User: The target is ribosome maturation factor RimP from Thermoproteaceae.

Target sequence: MLLGLCLTRSILDYRPVAFLKSWGPYAKLTAVSGRSMYVRVLEGPCVGVSREVALSLYPYYGWGRMEIEAEFGVEPANPPKAVRAVMRVPFGISEAVVRRQLEGFPLYEGSVALEYLEHVEFGEVVHVEPHPGAVLVHETRLRLVEIPVEDDAVVFRIG

Starting nanobody, numbered sequentially: QVQLVESGGGLVQAGGSLRLSCAASGFTKRVWRMEWYRQAPGKEREGVALVERSGHGTRYADSVKGRFTISRDNAKNTVYLQMNSLKPEDTAVYYCNVDVFITATDTEYYWGQGTQVTVSA

The predicted pose of the binder on its target:
Amino acid sequence: MLLGLCLTRSILDYRPVAFLKSWGPYAKLTAVSGRSMYVRVLEGPCVGVSREVALSLYPYYGWGRMEIEAEFGVEPANPPKAVRAVMRVPFGISEAVVRRQLEGFPLYEGSVALEYLEHVEFGEVVHVEPHPGAVLVHETRLRLVEIPVEDDAVVFRIG
Amino acid sequence: QVQLVESGGGLVQAGGSLRLSCAASGFTKRVWRMEWYRQAPGKEREGVALVERSGHGTRYADSVKGRFTISRDNAKNTVYLQMNSLKPEDTAVYYCNVDVFITATDTEYYWGQGTQVTVSA
């Protein structure tokens, strides 16, 4: 299936999301390289993949242009429920804030954007059991490790 | 107002080195990702390297792995691309790109003006 970017111009651009009319609630997307990932299937302004999915499966492709498409294998999936997850989050971000935004999404290790008090803060998914791609659910044992707010080593200091 | 300024391009012989810089100003602390792209004459723009905010998320195109290194200096708000063992096929205009959150429901993508790299045989 040929898919391009579907940009919402929101935090969803940086979630593991595909905007498809069926296949849901989850799908497995496969690049021609054999790279694959679980994604949450949502309705969006167009048919396509989030920027995060595009760069994860085709990291060296010319995604700087909106009209570019790539080949994706698409199949319905039932990713495992995460048993446990560990995240680093800025001071002041509670488990309730994280769950409100990330429940129902597959978790992948690395940086994660979180909405907090009408702005965006950056955390990190450190560990996911049984493996990356498991979905955060209510039953998941979530452990949060606090990091300093506005840490220069984690956030670009611009301007 | 957001501004990106690339520098460090030029003419170099094959096997040589260059260091590109992308200095950013006018941004808040909402920078998600910074990337280098390149575009050769008559070709599509392609991704070269990226760094995520943590610095642990560096990625490289296969054609540049082992030769190019992306890094940053947070004190100077600058991202670097160290290009070693340059080849004629690396000849291109190199662009800096930044993903920025204005809010959780409003994101923007900024491009620099580009800097020319020319590698002679």

All structures and binding changes here are computed predictions, not measurements.

The first variant swaps binder Gly47 to Leu and Phe101 to Trp. Framework Gly47 grazes target Tyr60, Tyr61 and Gly62, while Phe101 in CDR3 nestles against target Ile11, Tyr14, Ala113, Val120 and Phe122. Predict the effect on complex formation.

Expert: Complex formation is predicted to be disfavoured. No reliable pose emerges, so the new contacts are unknown. Both swaps add bulk, and either could crowd the interface. The starting design remains the template, the best so far, on which the next variant is built.

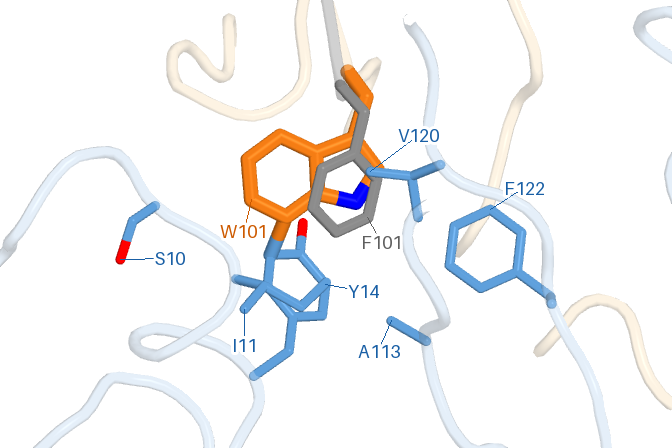
Binder Phe101 to Trp, old side chain gray and new orange, with target residues including Tyr14, Val120 and Phe122 in blue. Each close-up shows one of several predicted models, with close polar atoms joined by dashes; the text counts only contacts that most of the models share.

User: In CDR3, Thr107 makes a backbone-to-backbone hydrogen bond with target Arg9 and rests against Arg9, Ser10 and Tyr14. What's the binding outcome of Thr107 to Val?

Expert: A predicted improvement, making this the template. Valine keeps those contacts, though binder Asp99 loses its packing against target Arg51. Replacing a hydroxyl with a methyl preserves the branched shape and may suit the partly nonpolar surroundings.

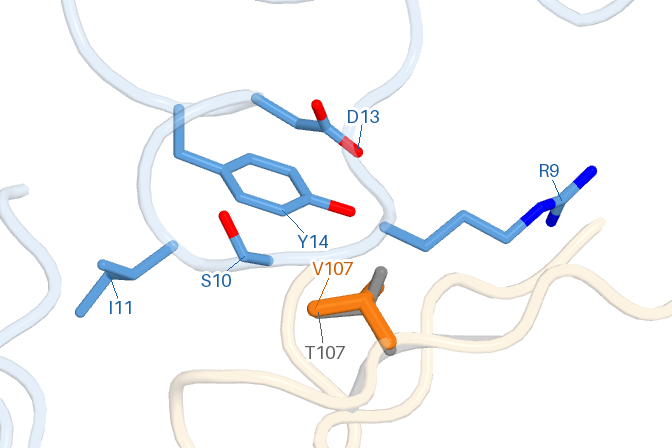
Binder Thr107 to Val, with target Arg9, Ser10 and Tyr14.

User: Binder Glu52 in CDR2 touches and hydrogen-bonds to target Ser111, and Asp106 in CDR3 pairs its backbone with target Arg9. Would Glu52 to Asp plus Asp106 to Gly help or hurt?

Expert: Hurt, by the prediction. Asp52 retains the Ser111 contacts and adds a bond to its backbone, while Gly106 still pairs with Arg9. The contacts don't explain the loss. Glycine may loosen the loop, but neither swap is isolated here.

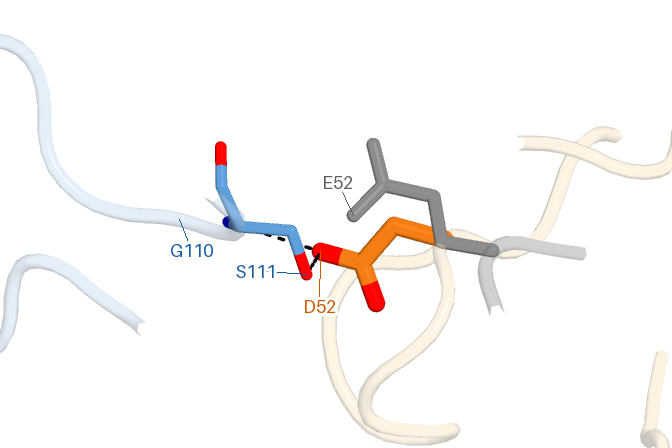
Binder Glu52 to Asp, with target Gly110 and Ser111.

User: What would you expect from Asp106 to Glu alone, at that same backbone pairing with target Arg9?

Expert: I would expect weaker binding. The backbone bond survives, but the binder shifts on the target. Since the charge is unchanged, aspartate's shorter side chain may better support the loop's shape.

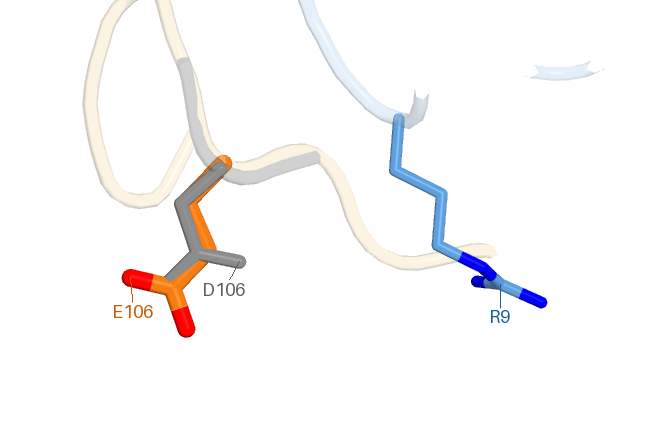
Binder Asp106 to Glu, beside target Arg9.

User: Binder Gly47 skims target Tyr60 and Tyr61. Asp99 in CDR3 touches and hydrogen-bonds to target Tyr14 and forms a salt bridge with target Arg51. Does Gly47 to Arg with Asp99 to Leu improve binding, or is it a liability?

Expert: It's a severe predicted liability. There is no dependable pose to interpret. Arginine may lack room at 47, or leucine may fit poorly at 99, and the pair leaves that open.

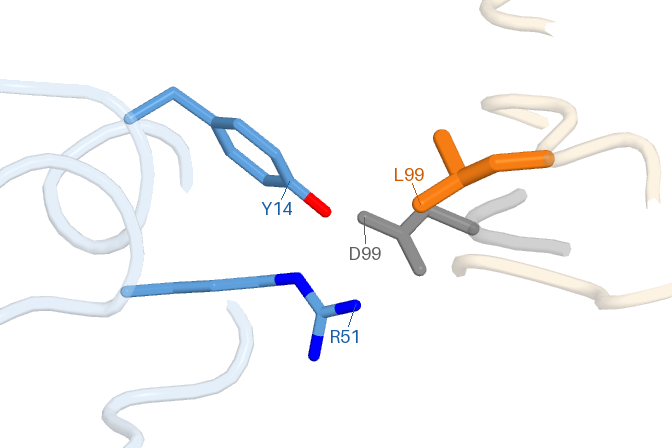
Binder Asp99 to Leu, with target Tyr14 and Arg51.

User: Binder Glu52 sits against and bonds to target Ser111, while Thr103 in CDR3 brushes target Glu118 and Val120. What does Glu52 to Asp with Thr103 to Ser do to affinity?

Expert: Nothing meaningful; predicted affinity holds steady, and the template stays. Asp52 keeps the hydrogen bond without the packing, and Ser103 just reaches Val120. Both conservative swaps seem tolerated, which points toward Gly106 as the earlier problem.

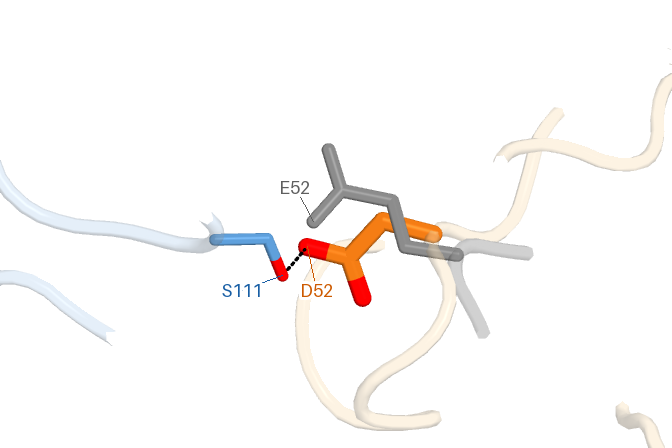
Binder Glu52 to Asp, beside target Ser111.

User: Predict the outcome of binder Asp99 to Ile, replacing the residue that bonds to target Tyr14 and Arg51.

Expert: Complex formation is predicted to be favoured, and Ile99 joins the template. It lies against Tyr14, giving up both the hydrogen bond and the salt bridge. Binder Tyr109 now packs against Tyr14 in place of binder Val107. Nonpolar contact with that ring may be worth more than polar bonds that require stripping water from a charge.

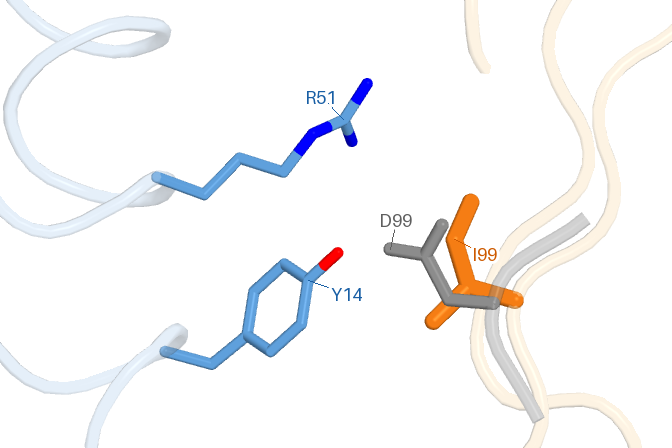
Binder Asp99 to Ile, with target Tyr14 and Arg51.

User: In CDR1, Arg30 forms a salt bridge with target Glu121 and leans on target Phe122, which binder Val31 only grazes. What's the binding outcome of Arg30 to Trp with Val31 to Tyr?

Expert: A large predicted reduction. Trp30 makes only glancing contact with target His119 and Phe156, and Tyr31 still just grazes Phe122. The rings apparently fail to replace arginine's contacts, though either swap could be responsible.

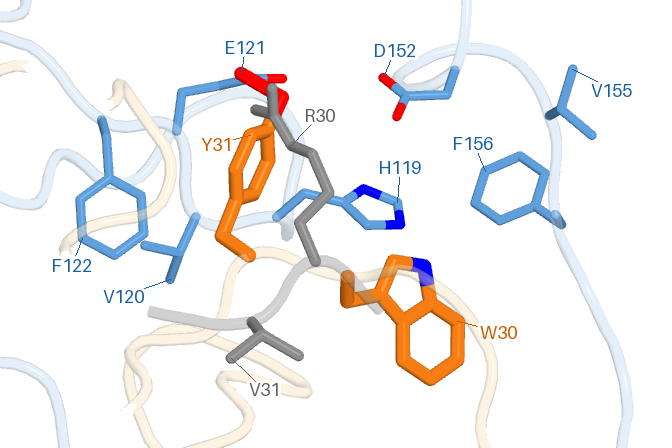
Binder Arg30 to Trp and Val31 to Tyr, with target His119, Glu121, Phe122 and Phe156.

User: Binder Val107 contacts target Arg9 and Ser10 and bonds to the Arg9 backbone. Would Val107 to Pro help or hurt?

Expert: It is predicted to hurt badly, leaving no trustworthy pose. Proline lacks an amide hydrogen and restricts the backbone, so it probably disrupts the pairing with Arg9.

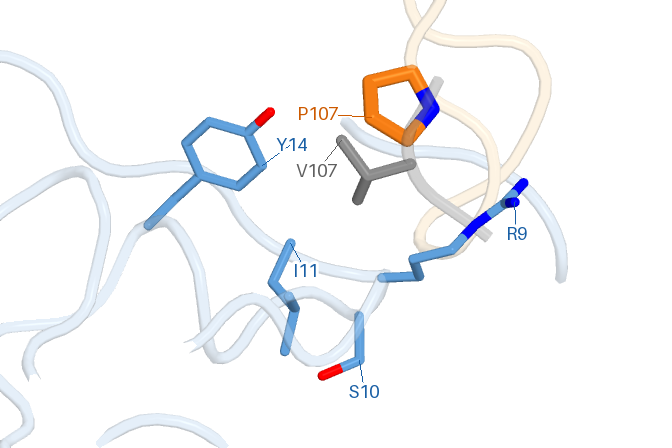
Binder Val107 to Pro, with target Arg9, Ser10 and Ile11.

User: Binder Thr103 lightly touches target Glu118 and Val120. What would you expect Thr103 to Asp to do to binding, if anything?

Expert: Probably nothing, according to the prediction, so the template stands. Aspartate makes the same faint contacts, and binder Arg30 gains one with target Glu150. Position 103 seems too peripheral for the charge to matter.

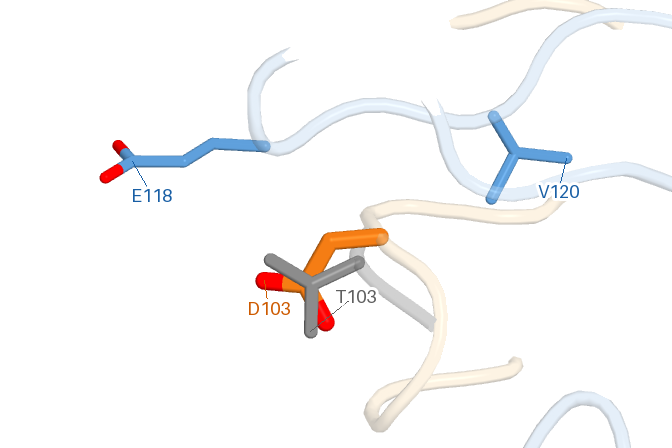
Binder Thr103 to Asp, with target Glu118 and Val120.

User: Arg53 in CDR2 rests on target Phe122, and binder Thr103 still skims target Glu118 and Val120. Does Arg53 to Trp with Thr103 to Ser improve binding, or is it a liability?

Expert: It improves predicted binding, and both swaps enter the template. Trp53 spreads across target Phe122, Gly123 and Ile147 and hydrogen-bonds to target Ser111, while Ser103 only brushes Val120. Elsewhere, binder Val31 meets target Phe156, binder Tyr109 trades packing for a hydrogen bond with target Tyr14, and binder Trp111 leaves target Gly64. The broad indole ring is the likelier cause, since Ser103 appeared in a neutral pair, but it isn't tested alone.

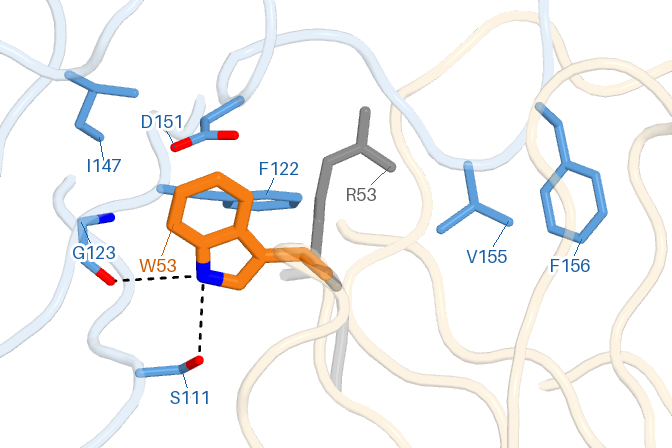
Binder Arg53 to Trp, with target Ser111, Phe122, Gly123 and Ile147.

User: With binder Trp53 on that patch and Ile99 against target Tyr14, what does Trp53 to Arg plus Ile99 to Asp do to affinity?

Expert: It sharply lowers predicted affinity. Arg53 keeps only Phe122, while Asp99 regains its bonds to target Tyr14 and Arg51. Binder Arg30 and Val31 also lose packing. Contacts gained elsewhere don't compensate, suggesting that these two positions together benefit from hydrophobic side chains.

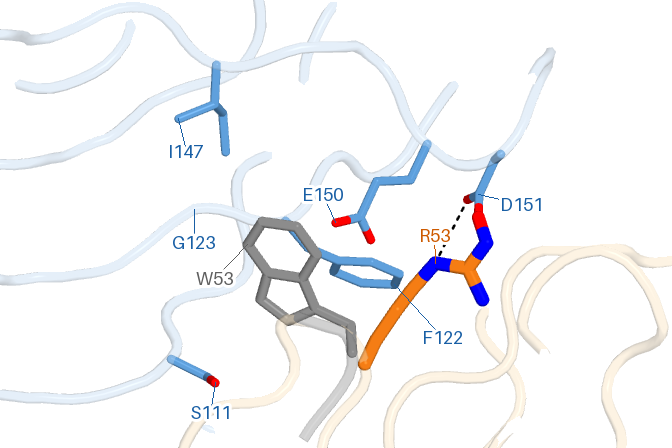
Binder Trp53 to Arg, with target Ser111, Phe122, Gly123 and Ile147.

User: Binder Arg30 now lies on target Phe122 and forms a salt bridge with target Asp152. Predict the outcome of Arg30 to Ile.

Expert: It is predicted to leave complex formation essentially unaffected, so the template keeps arginine. Ile30 contacts target Phe122 and Val155. The salt bridge seems dispensable when such packing is available.

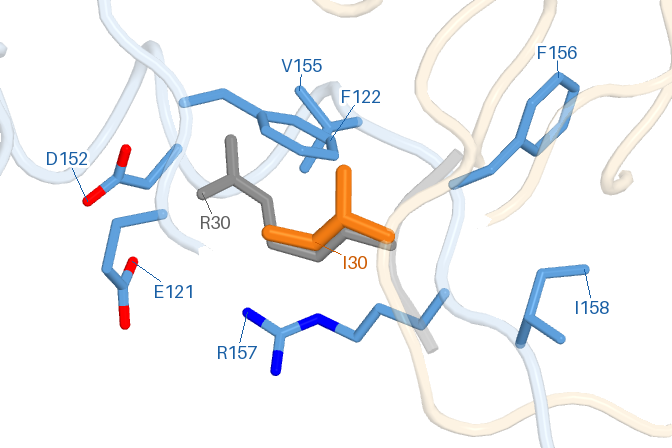
Binder Arg30 to Ile, with target Phe122, Asp152 and Val155.

User: Binder Phe101 sits among target Ile11, Tyr14, Ala113, Val120 and Phe122. What's the binding outcome of Phe101 to Trp by itself?

Expert: A steep predicted reduction, with no reliable pose. This time the swap is isolated, and the likely reason is that tryptophan is too bulky for this hydrophobic pocket.

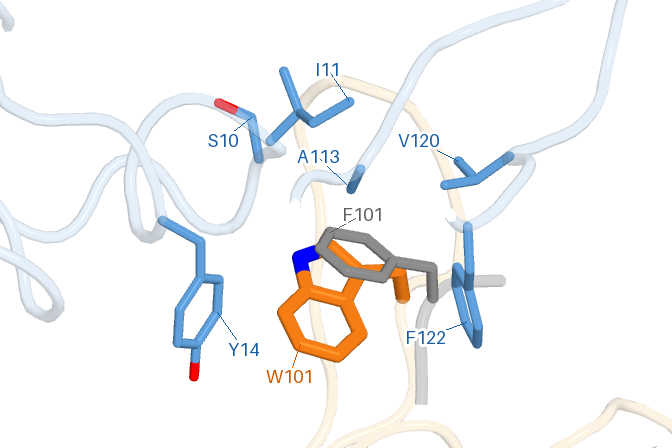
Binder Phe101 to Trp, overlaid on the earlier design's pose, with target Ile11, Tyr14, Val120 and Phe122.

User: Would binder Arg30 to Gly, removing the side chain that meets target Phe122 and Asp152, help or hurt?

Expert: Hurt, as modelled. Gly30 only skirts target Phe156 and Arg157, although binder Trp111 regains target Gly64. Given that isoleucine is tolerated, the lost packing against Phe122 probably matters more than the lost charge. Added flexibility may also contribute.

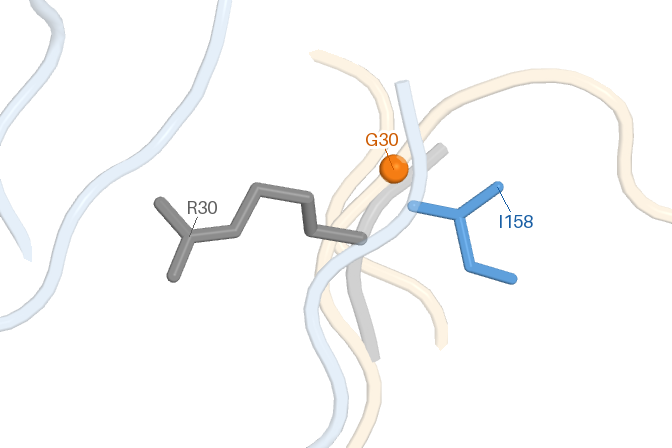
Binder Arg30 to Gly, with the old binder overlaid on the new pose, near target Ile158.

User: Phe27 in CDR1 grazes target Ile158 and Gly159, and binder Phe101 occupies the pocket around target Tyr14 and Phe122. What would you expect from Phe27 to Leu with Phe101 to Met?

Expert: Stronger predicted binding, and both swaps enter the template. Leu27 has no consistent target contact. Met101 keeps target Tyr14, Ala113, Val120 and Phe122 but loses Ile11. Binder Tyr109 gains packing against target Leu7 and Tyr14, and binder Trp111 against target Gly64, while binder Val31 loses target Phe156. Flexible methionine may let its neighbours settle closer, but the two swaps can't be separated.

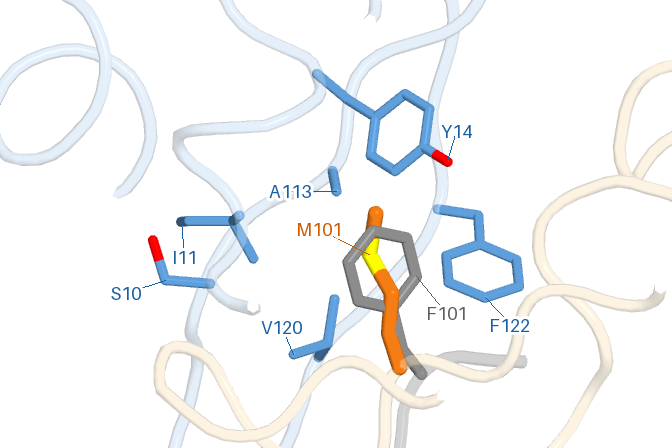
Binder Phe101 to Met, with target Tyr14, Ala113, Val120 and Phe122.

User: Which design is best overall, and what does this target want?

Expert: The current template, which is predicted to bind far better than the start and has a confidently modelled interface. It carries Phe27 to Leu, Arg53 to Trp, Asp99 to Ile, Phe101 to Met, Thr103 to Ser and Thr107 to Val.

Final sequence: QVQLVESGGGLVQAGGSLRLSCAASGLTKRVWRMEWYRQAPGKEREGVALVEWSGHGTRYADSVKGRFTISRDNAKNTVYLQMNSLKPEDTAVYYCNVIVMISATDVEYYWGQGTQVTVSA

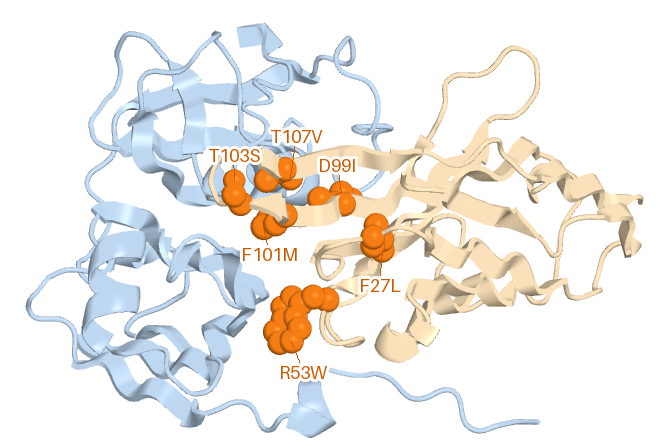
The whole final complex, target pale blue and binder pale orange, with side chains that differ from the start as orange spheres.

The predictions favour well-fitted hydrophobic side chains around target Tyr14 and Phe122: isoleucine at binder position 99, methionine or phenylalanine at 101, tryptophan at 53, and a residue at 30 that reaches Phe122, such as arginine or isoleucine. They also favour Val107, whose backbone pairs with target Arg9, and aspartate at 106. Position 103 tolerates the small polar or acidic residues tried.

Unchanged residues support the modelled interface too, though their preferences are untested. Binder Trp32 and Tyr109 contact target Tyr14, binder Ala104 pairs backbones with target Ile11, and binder Arg33 and Glu35 form salt bridges with target Glu52 and Arg51, respectively.

The predictions argue against tryptophan at binder position 101, proline at 107, glycine at 30, and glutamate or probably glycine at 106. Large residues at 47 and aromatic rings at 30 and 31 are also suspect, although they appear only in paired swaps.